The target was a DUF2294 domain-containing protein from unclassified Leptolyngbyaceae.

Target sequence: MSQSEQTIGQLERDLSQRLQALYRHRLGHRIGKVTCQMFEQKLAIVLEDSLTLPEQLIIEDGCSKLADEVHDQIERLLQPEIKSLIEEIFEVEVVDLLTDAKLETGRTGMIAVLDKIPEVRNPDAIPKVNRKKAVT

Starting nanobody, numbered sequentially along its chain: EVQLVESGGGLVQTGGSLRLSCTASGSISTFFLLGWYRQVPGTQYELVAGIFDNGNTLYEDSVKGRFTISRDNAKNTLYLQMNSLKPEDTGMYYCAGVSLLLQSVSWGQGTQVTVSS

Folding the sequences together gives this model.
């Protein structure tokens, strides 16, 4: 269906499902909950349980430098594909994709900066930060 | 399950060279990371050198410039060329592979390297 016939919530859910599929296909890893939230021209993404089993085992062995290097290479593998998924689903260009992970808790966080607000059926549902203060 | 078998260890004098080999029972192209680890008994394993599936390498600081990791995918073999060996390089050397798709770490049985003064 056309993107303009979908809600922002539908696009966010589609991205969540496809991110879970990406991790399974590329890494053999089942991530946990994926939270996606658009606000203005930005997309916030949080992945739970994003650390693969080999990364967990390396950390348990006390080899934190190696775990960091493995994680960095995994991120380099995934970032182009994550960018492409966002561009495909939201029909926008990703200007910047900022990623960081906390290996202790297994969470990965991302902020995607987009070139425009996606065209959706419910554009007013996308949070905005430049609201004027209400007159009381 | 892919099995890893090391060879090439032995006794060598300070300043000498050894070449370790690690042969896999299956394709090494499926490993995200292949590497060499070493251990003095009673200590933790330390990474010596690693090679990622994209060809990027990493080396422990004490072996940089002296050791070279390489692989031959057609022969399913990982190599470690060890030059300018020092007594502190003495230890049991293990080949290990990390597979993301299998969610596993495979270890070989080890080969002893002993560097005499």
């Amino acid at each position: 269906m056309s993107q303009s016939e979908q809600t922002i919530g539908q696009l966010e859910r589609d991205l969540s499902q496809r991110l879970q599929a990406l991790y399974r296909h590329r890494l053999g890893h089942r991530i946990g909950k994926v939270t996606c939230q658009m606000f203005e021209q930005k997309l916030a993404i949080v992945l739970e349980d994003s650390l693969t089993l080999p990364e967990q085992l390396i950390i348990e062995d006390g080899c934190s430098k190696l775990a960091d290097e493995v994680h960095d290479q995994i991120e380099r593998l995934l970032q182009p594909e994550i960018k492409s998924l966002i561009e495909e689903i939201f029909e926008v260009e990703v200007v910047d994709l900022l990623t960081d992970a906390k290996l202790e808790t297994g969470r990965t966080g991302m902020i995607a900066v987009l070139d425009k607000i996606p065209e959706v059926r419910n554009p007013d549902a996308i949070p905005k930060v430049n609201r004027k203060k209400a007159v009381t | 399950e892919v099995q890893l078998v090391e060879s090439g260890g032995g006794l060598v004098q300070t300043g000498g060279s050894l070449r370790l080999s690690c042969t896999a029972s299956g394709s090494i192209s499926t490993f995200f990371l292949l590497g060499w680890y070493r251990q003095v008994p009673g200590t933790q394993y330390e990474l010596v050198a690693g090679i990622f599936d994209n060809g990027n390498t990493l080396y422990e600081d004490s072996v940089k410039g002296r050791f070279t990791i390489s692989r031959d995918n057609a022969k399913n073999t990982l190599y470690l060329q060890m030059n300018s060996l020092k007594p502190e390089d003495t230890g049991m050397y293990y080949c290990a592979g990390v597979s993301l798709l299998l969610q596993s770490v495979s270890w070989g049985q080890g080969t002893q390297v002993t560097v005499s003064s």

All structures and outcomes here were computed, not measured, and real binding may differ.

## Step 1: position 100

With histidine in place of Leu100 in CDR3, the binder was predicted to hold the target less tightly. Leucine had rested against target Leu27, Thr52, Pro54 and Ile74, a largely nonpolar patch that probably suited a polar imidazole poorly. The variant had no reliable pose and was dropped.

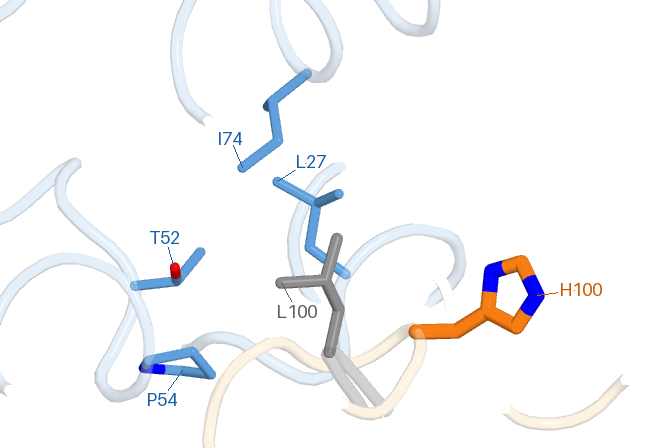
Histidine (orange) in place of Leu100 (gray), overlaid on the parent pose, with target Leu27, Thr52, Pro54 and Ile74 (blue). In every panel, a dashed line is a polar contact in that particular model; the text counts only contacts that most of the models share.

## Step 2: position 58

Per the model, threonine in place of Leu58 in CDR2 left binding about level. Leucine had leaned on target Glu69, which the shorter threonine hardly reached, so that contact seemed to matter little. The parent sequence stayed.

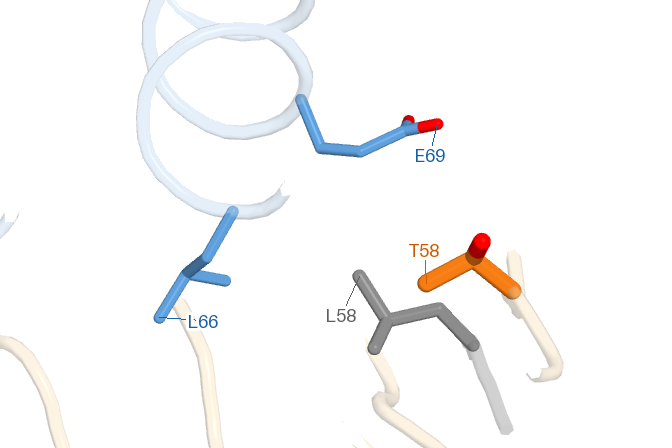
Threonine in place of Leu58, with target Leu66 and Glu69.

## Step 3: positions 32 and 98

In silico, arginine in place of Phe32 in CDR1 and serine in place of Val98 in CDR3 lowered affinity. Phe32 had covered target Val70, Gln73 and Ile74, while Val98 had met target Pro54. Both mutations made nonpolar contact residues polar, a plausible cost, though neither could be blamed alone. The variant could not be placed confidently and was discarded.

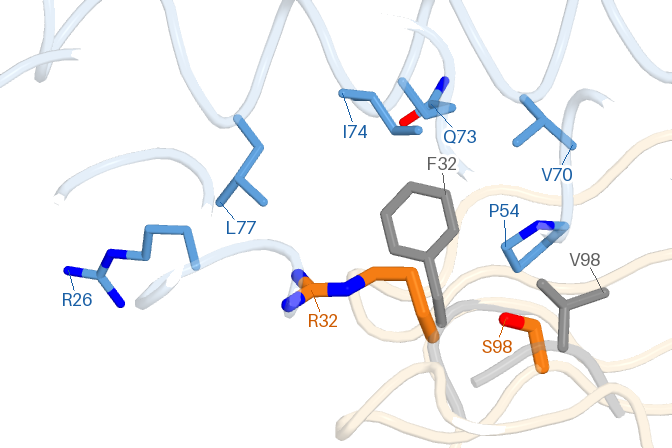
Arginine in place of Phe32 and serine in place of Val98, overlaid on the parent pose, with target Pro54, Val70, Gln73 and Ile74.

## Step 4: position 105

With phenylalanine in place of Val105 in CDR3, the modelled binder appeared to bind about as tightly. Valine had touched target Pro54, whereas the ring lay on target Leu57 and Ile58. One hydrophobic contact had apparently been traded for another, and valine was retained.

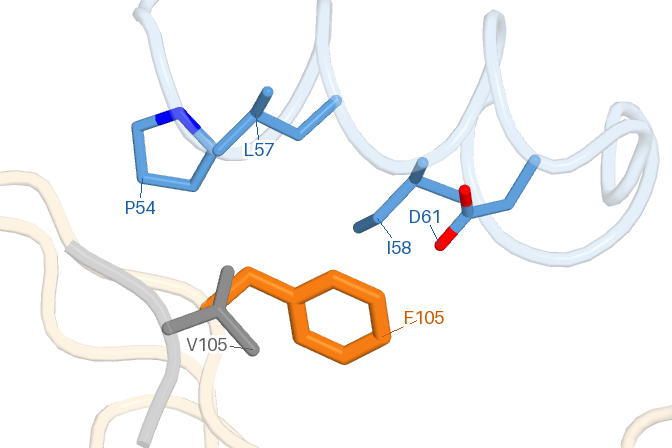
Phenylalanine in place of Val105, with target Pro54, Leu57 and Ile58.

## Step 5: positions 101 and 103

After aspartate in place of Leu101 and phenylalanine in place of Gln103, both in CDR3, predicted binding moved downward. Leu101 had only grazed the target, but Gln103 had hydrogen-bonded to the backbone of target Leu27 and Leu53. A phenyl ring cannot make those bonds, although the new charge may also have hurt. No dependable pose emerged, and neither mutation was kept.

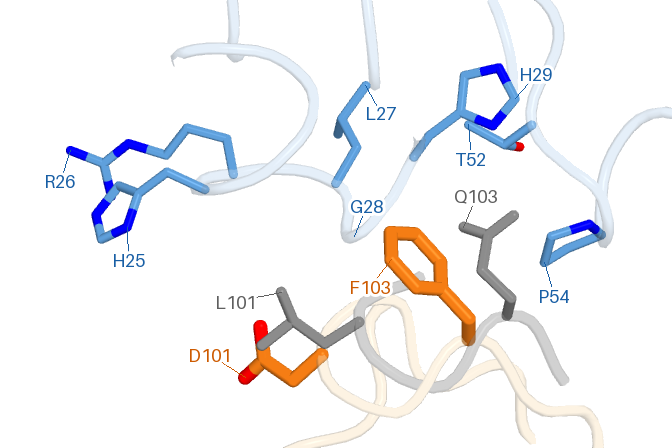
Aspartate in place of Leu101 and phenylalanine in place of Gln103, overlaid on the parent pose, with target His25, Leu27, Gly28 and Pro54.

## Step 6: positions 33 and 100

Valine in place of Leu33 in CDR1 and tyrosine in place of Leu100 raised computed affinity greatly. Tyrosine preserved the packing against target Leu27, Thr52, Pro54 and Ile74 and added a hydrogen bond to Thr52. A large ring tipped with a hydroxyl seemed well matched to this nonpolar patch with a polar edge. Position 33 only brushed the target before and after, but this step could not separate the mutations.

Elsewhere, binder Trp107 gained target Cys63 and a hydrogen bond to target Asp61, binder Val98 shifted from target Pro54 to Ile58, and binder Gln103 released target Leu53. Both mutations entered the parent sequence.

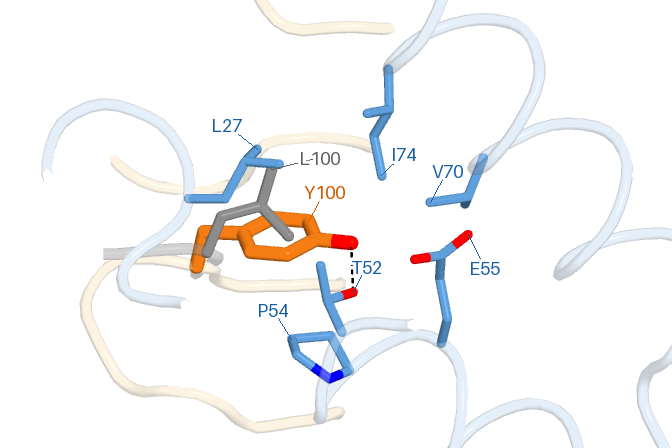
Tyrosine in place of Leu100, with target Leu27, Thr52, Pro54 and Ile74.

## Step 7: position 53

With phenylalanine in place of Asp53 in CDR2, the binder was predicted to bind more tightly. Aspartate had lacked a steady partner, whereas the ring reached Leu77 on a target helix, probably burying more hydrophobic surface. Binder framework residue Tyr45 also picked up target Cys63. The mutation was carried forward.

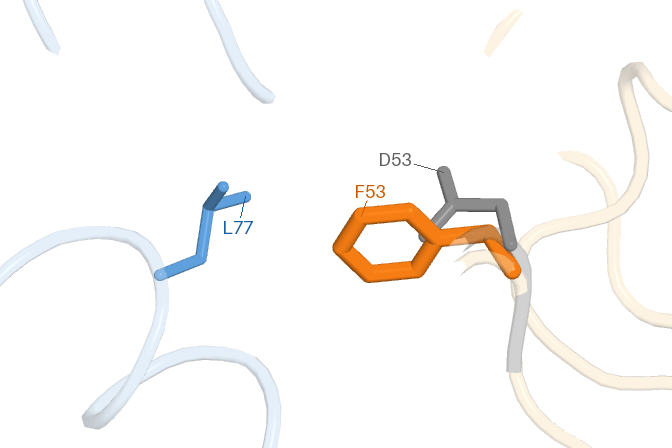
Phenylalanine in place of Asp53, with target Leu77.

## Step 8: position 100

Per the model, leucine in place of Tyr100 sent binding far below that of the parent sequence. Leucine touched the same target residues but lacked the hydrogen bond to Thr52, and the bond from binder Trp107 to target Asp61 also vanished. Because Val33 remained in the binder, this reversal pointed to tyrosine as the main source of the gain in step 6. Tyrosine stayed.

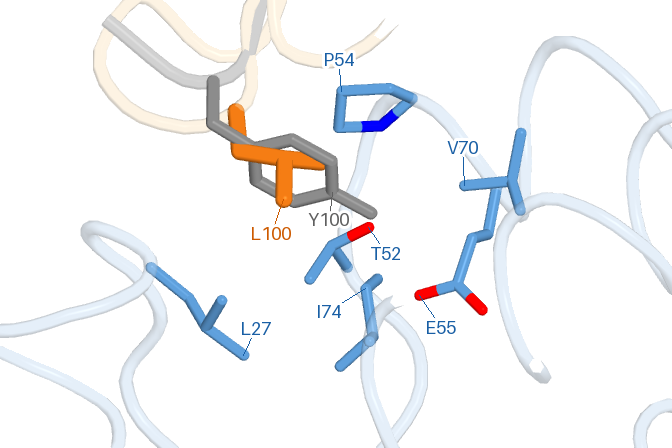
Leucine in place of Tyr100, with target Leu27, Thr52, Pro54 and Ile74.

## Step 9: positions 32 and 105

In silico, tyrosine in place of Phe32 and isoleucine in place of Val105 lowered affinity sharply. Phe32 had sat against target Val70, Gln73 and Ile74, where a hydroxyl may have been hard to bury; binder Val105 had by then made only glancing contact. With the pose uncertain, the cause remained open, and the pair was dropped.

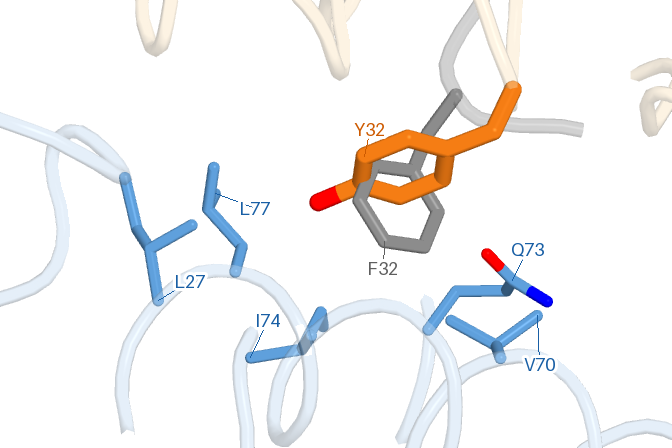
Tyrosine in place of Phe32, with target Val70, Gln73 and Ile74.

## Step 10: positions 52 and 104

With asparagine in place of Phe52 in CDR2 and methionine in place of Ser104 in CDR3, the binder was expected to bind far less tightly. Phe52 had lain across target Glu69, Val70 and Gln73, while Ser104 had skimmed target Pro54 and Leu57. The variant gave no trustworthy pose to show which mutation was responsible, and it was set aside.

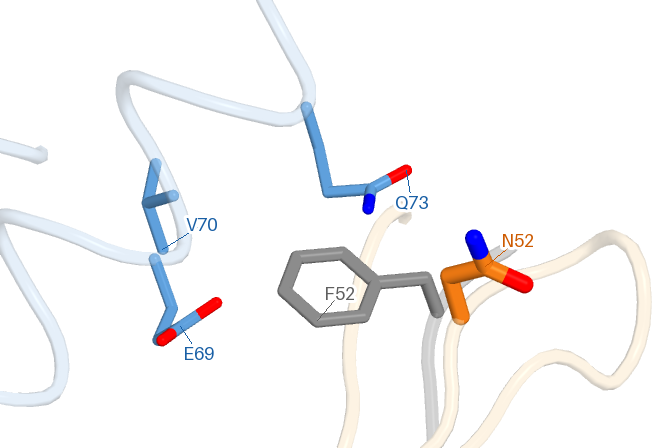
Asparagine in place of Phe52, overlaid on the parent pose, with target Glu69, Val70 and Gln73.

## Step 11: positions 52 and 54

After glycine in place of Phe52 and aspartate in place of Asn54, both in CDR2, modelled binding moved upward. Asparagine had scarcely reached target Gln73, whereas the negatively charged aspartate formed a salt bridge with target Arg76. Glycine gave up the ring's packing, but binder Val33 now settled against target Glu69 and Val70, and binder Phe32 shifted from target Val70 to Leu77.

The charge pair, the repacking or both may have helped, and both mutations were kept. Since the ring was dispensable here, its loss alone seemed an incomplete explanation for step 10.

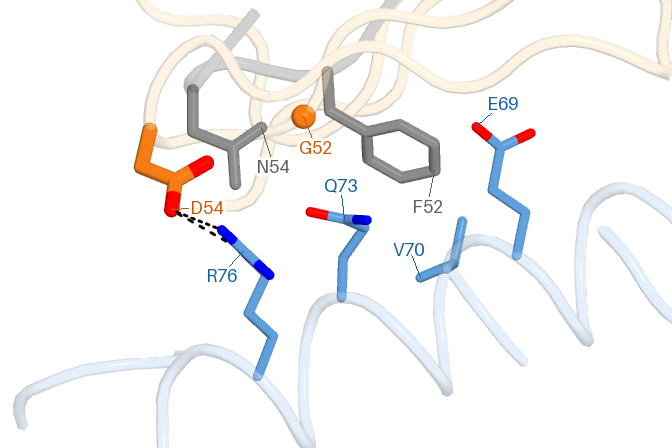
Glycine in place of Phe52 and aspartate in place of Asn54, with target Glu69, Val70, Gln73 and Arg76.

## Step 12: positions 54 and 100

Glycine in place of Asp54 and proline in place of Tyr100 cut computed affinity severely. Together they removed the side chains that had bridged to target Arg76 and hydrogen-bonded to target Thr52, and proline may also have distorted CDR3. No convincing pose was found, and the parent sequence stood.

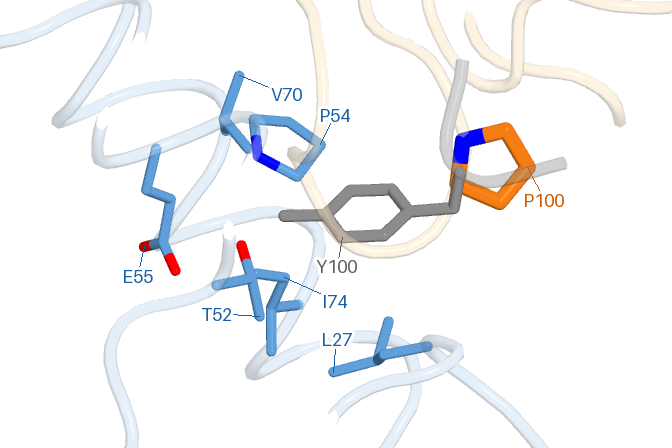
Proline in place of Tyr100, overlaid on the parent pose, with target Leu27, Thr52, Pro54 and Ile74.

## Step 13: position 104

With tyrosine in place of Ser104, the binder was predicted to bind far more weakly. Serine had only brushed target Pro54, and the variant had no reliable pose, so contacts did not explain the loss. The loop may have tolerated bulk poorly here, which would also fit the methionine in step 10. Serine was retained.

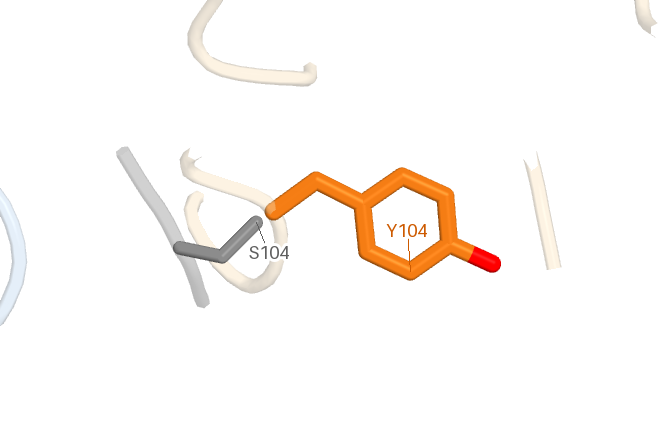
Tyrosine in place of Ser104, with no target residue near enough to draw.

## Step 14: position 32

Per the model, tyrosine in place of Phe32, this time alone, moved binding steeply downward. The ring kept target Ile74 and Leu77, exchanged Gln73 for Leu27, and gained a hydrogen bond to the Ile74 backbone. However, binder Tyr37 lost its hydrogen bond to target Glu69, and binder Phe53 came off target Gln73 and Arg76. Accommodating the hydroxyl apparently cost more than the new bond returned, and the mutation was rejected.

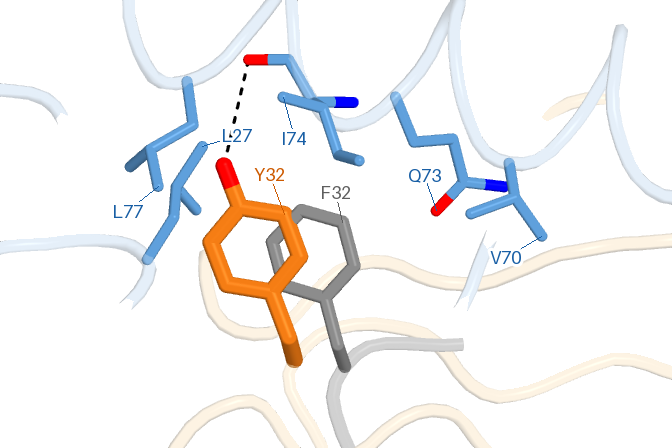
Tyrosine in place of Phe32, with target Leu27, Gln73, Ile74 and Leu77.

## Step 15: positions 50 and 100

In silico, alanine in place of Gly50 in CDR2 and aspartate in place of Tyr100 lowered affinity greatly. Gly50 had lain just within reach of target Glu69. Aspartate offered a short, charged side chain to the nonpolar patch that tyrosine had covered, a likely penalty, though crowding by alanine could not be excluded. The pose was uncertain, and neither mutation was kept.

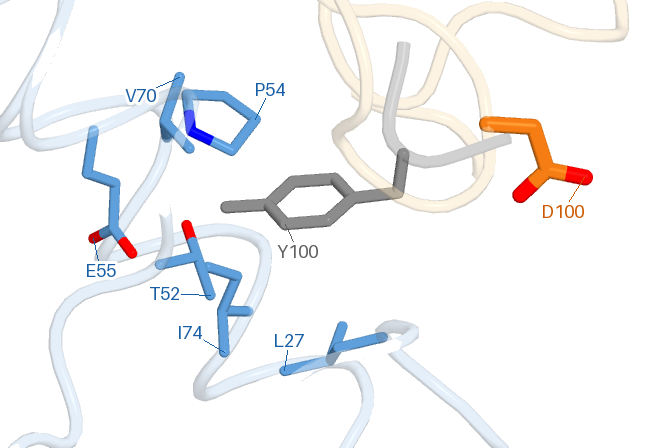
Aspartate in place of Tyr100, with target Leu27, Thr52, Pro54, Val70 and Ile74.

## Final design

The best design came from step 11. It carried Val33, Gly52, Phe53, Asp54 and Tyr100, and its predicted binding was far stronger than at the start.

Final sequence: EVQLVESGGGLVQTGGSLRLSCTASGSISTFFVLGWYRQVPGTQYELVAGIGFDGNTLYEDSVKGRFTISRDNAKNTLYLQMNSLKPEDTGMYYCAGVSYLLQSVSWGQGTQVTVSS

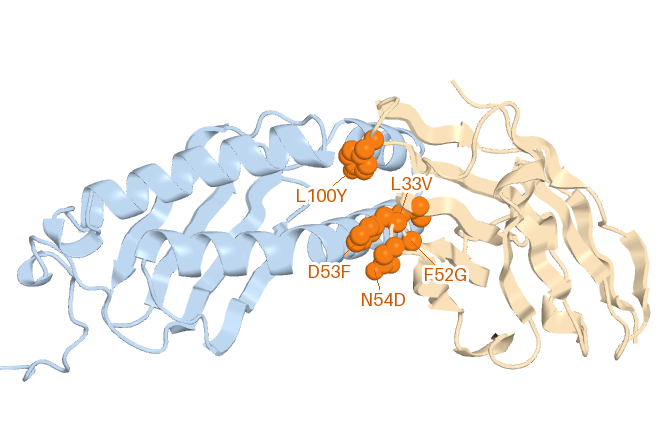
The final complex, with the target pale blue, the binder pale orange and the mutated side chains as orange spheres.

The predictions favored a binder that laid aromatic rings on the target's largely helical surface: tyrosine at 100, covering target Leu27, Pro54, Val70 and Ile74 while bonding to Thr52; phenylalanine at 32, against target Ile74; and phenylalanine at 53, against target Leu77. They also favored aspartate at 54 facing target Arg76, paired with glycine at 52. Binder valines 33, 98 and 105 and framework residues Tyr37, Tyr45 and Trp107 supplied further packing, while binder Gln103 bonded to the target backbone.

The model disfavored leucine or histidine at 100, an added hydroxyl at 32 and a bulky ring at 104. Charge at 32 or 100, proline at 100 and loss of Gln103 also looked worth avoiding, though each was tested only alongside another mutation.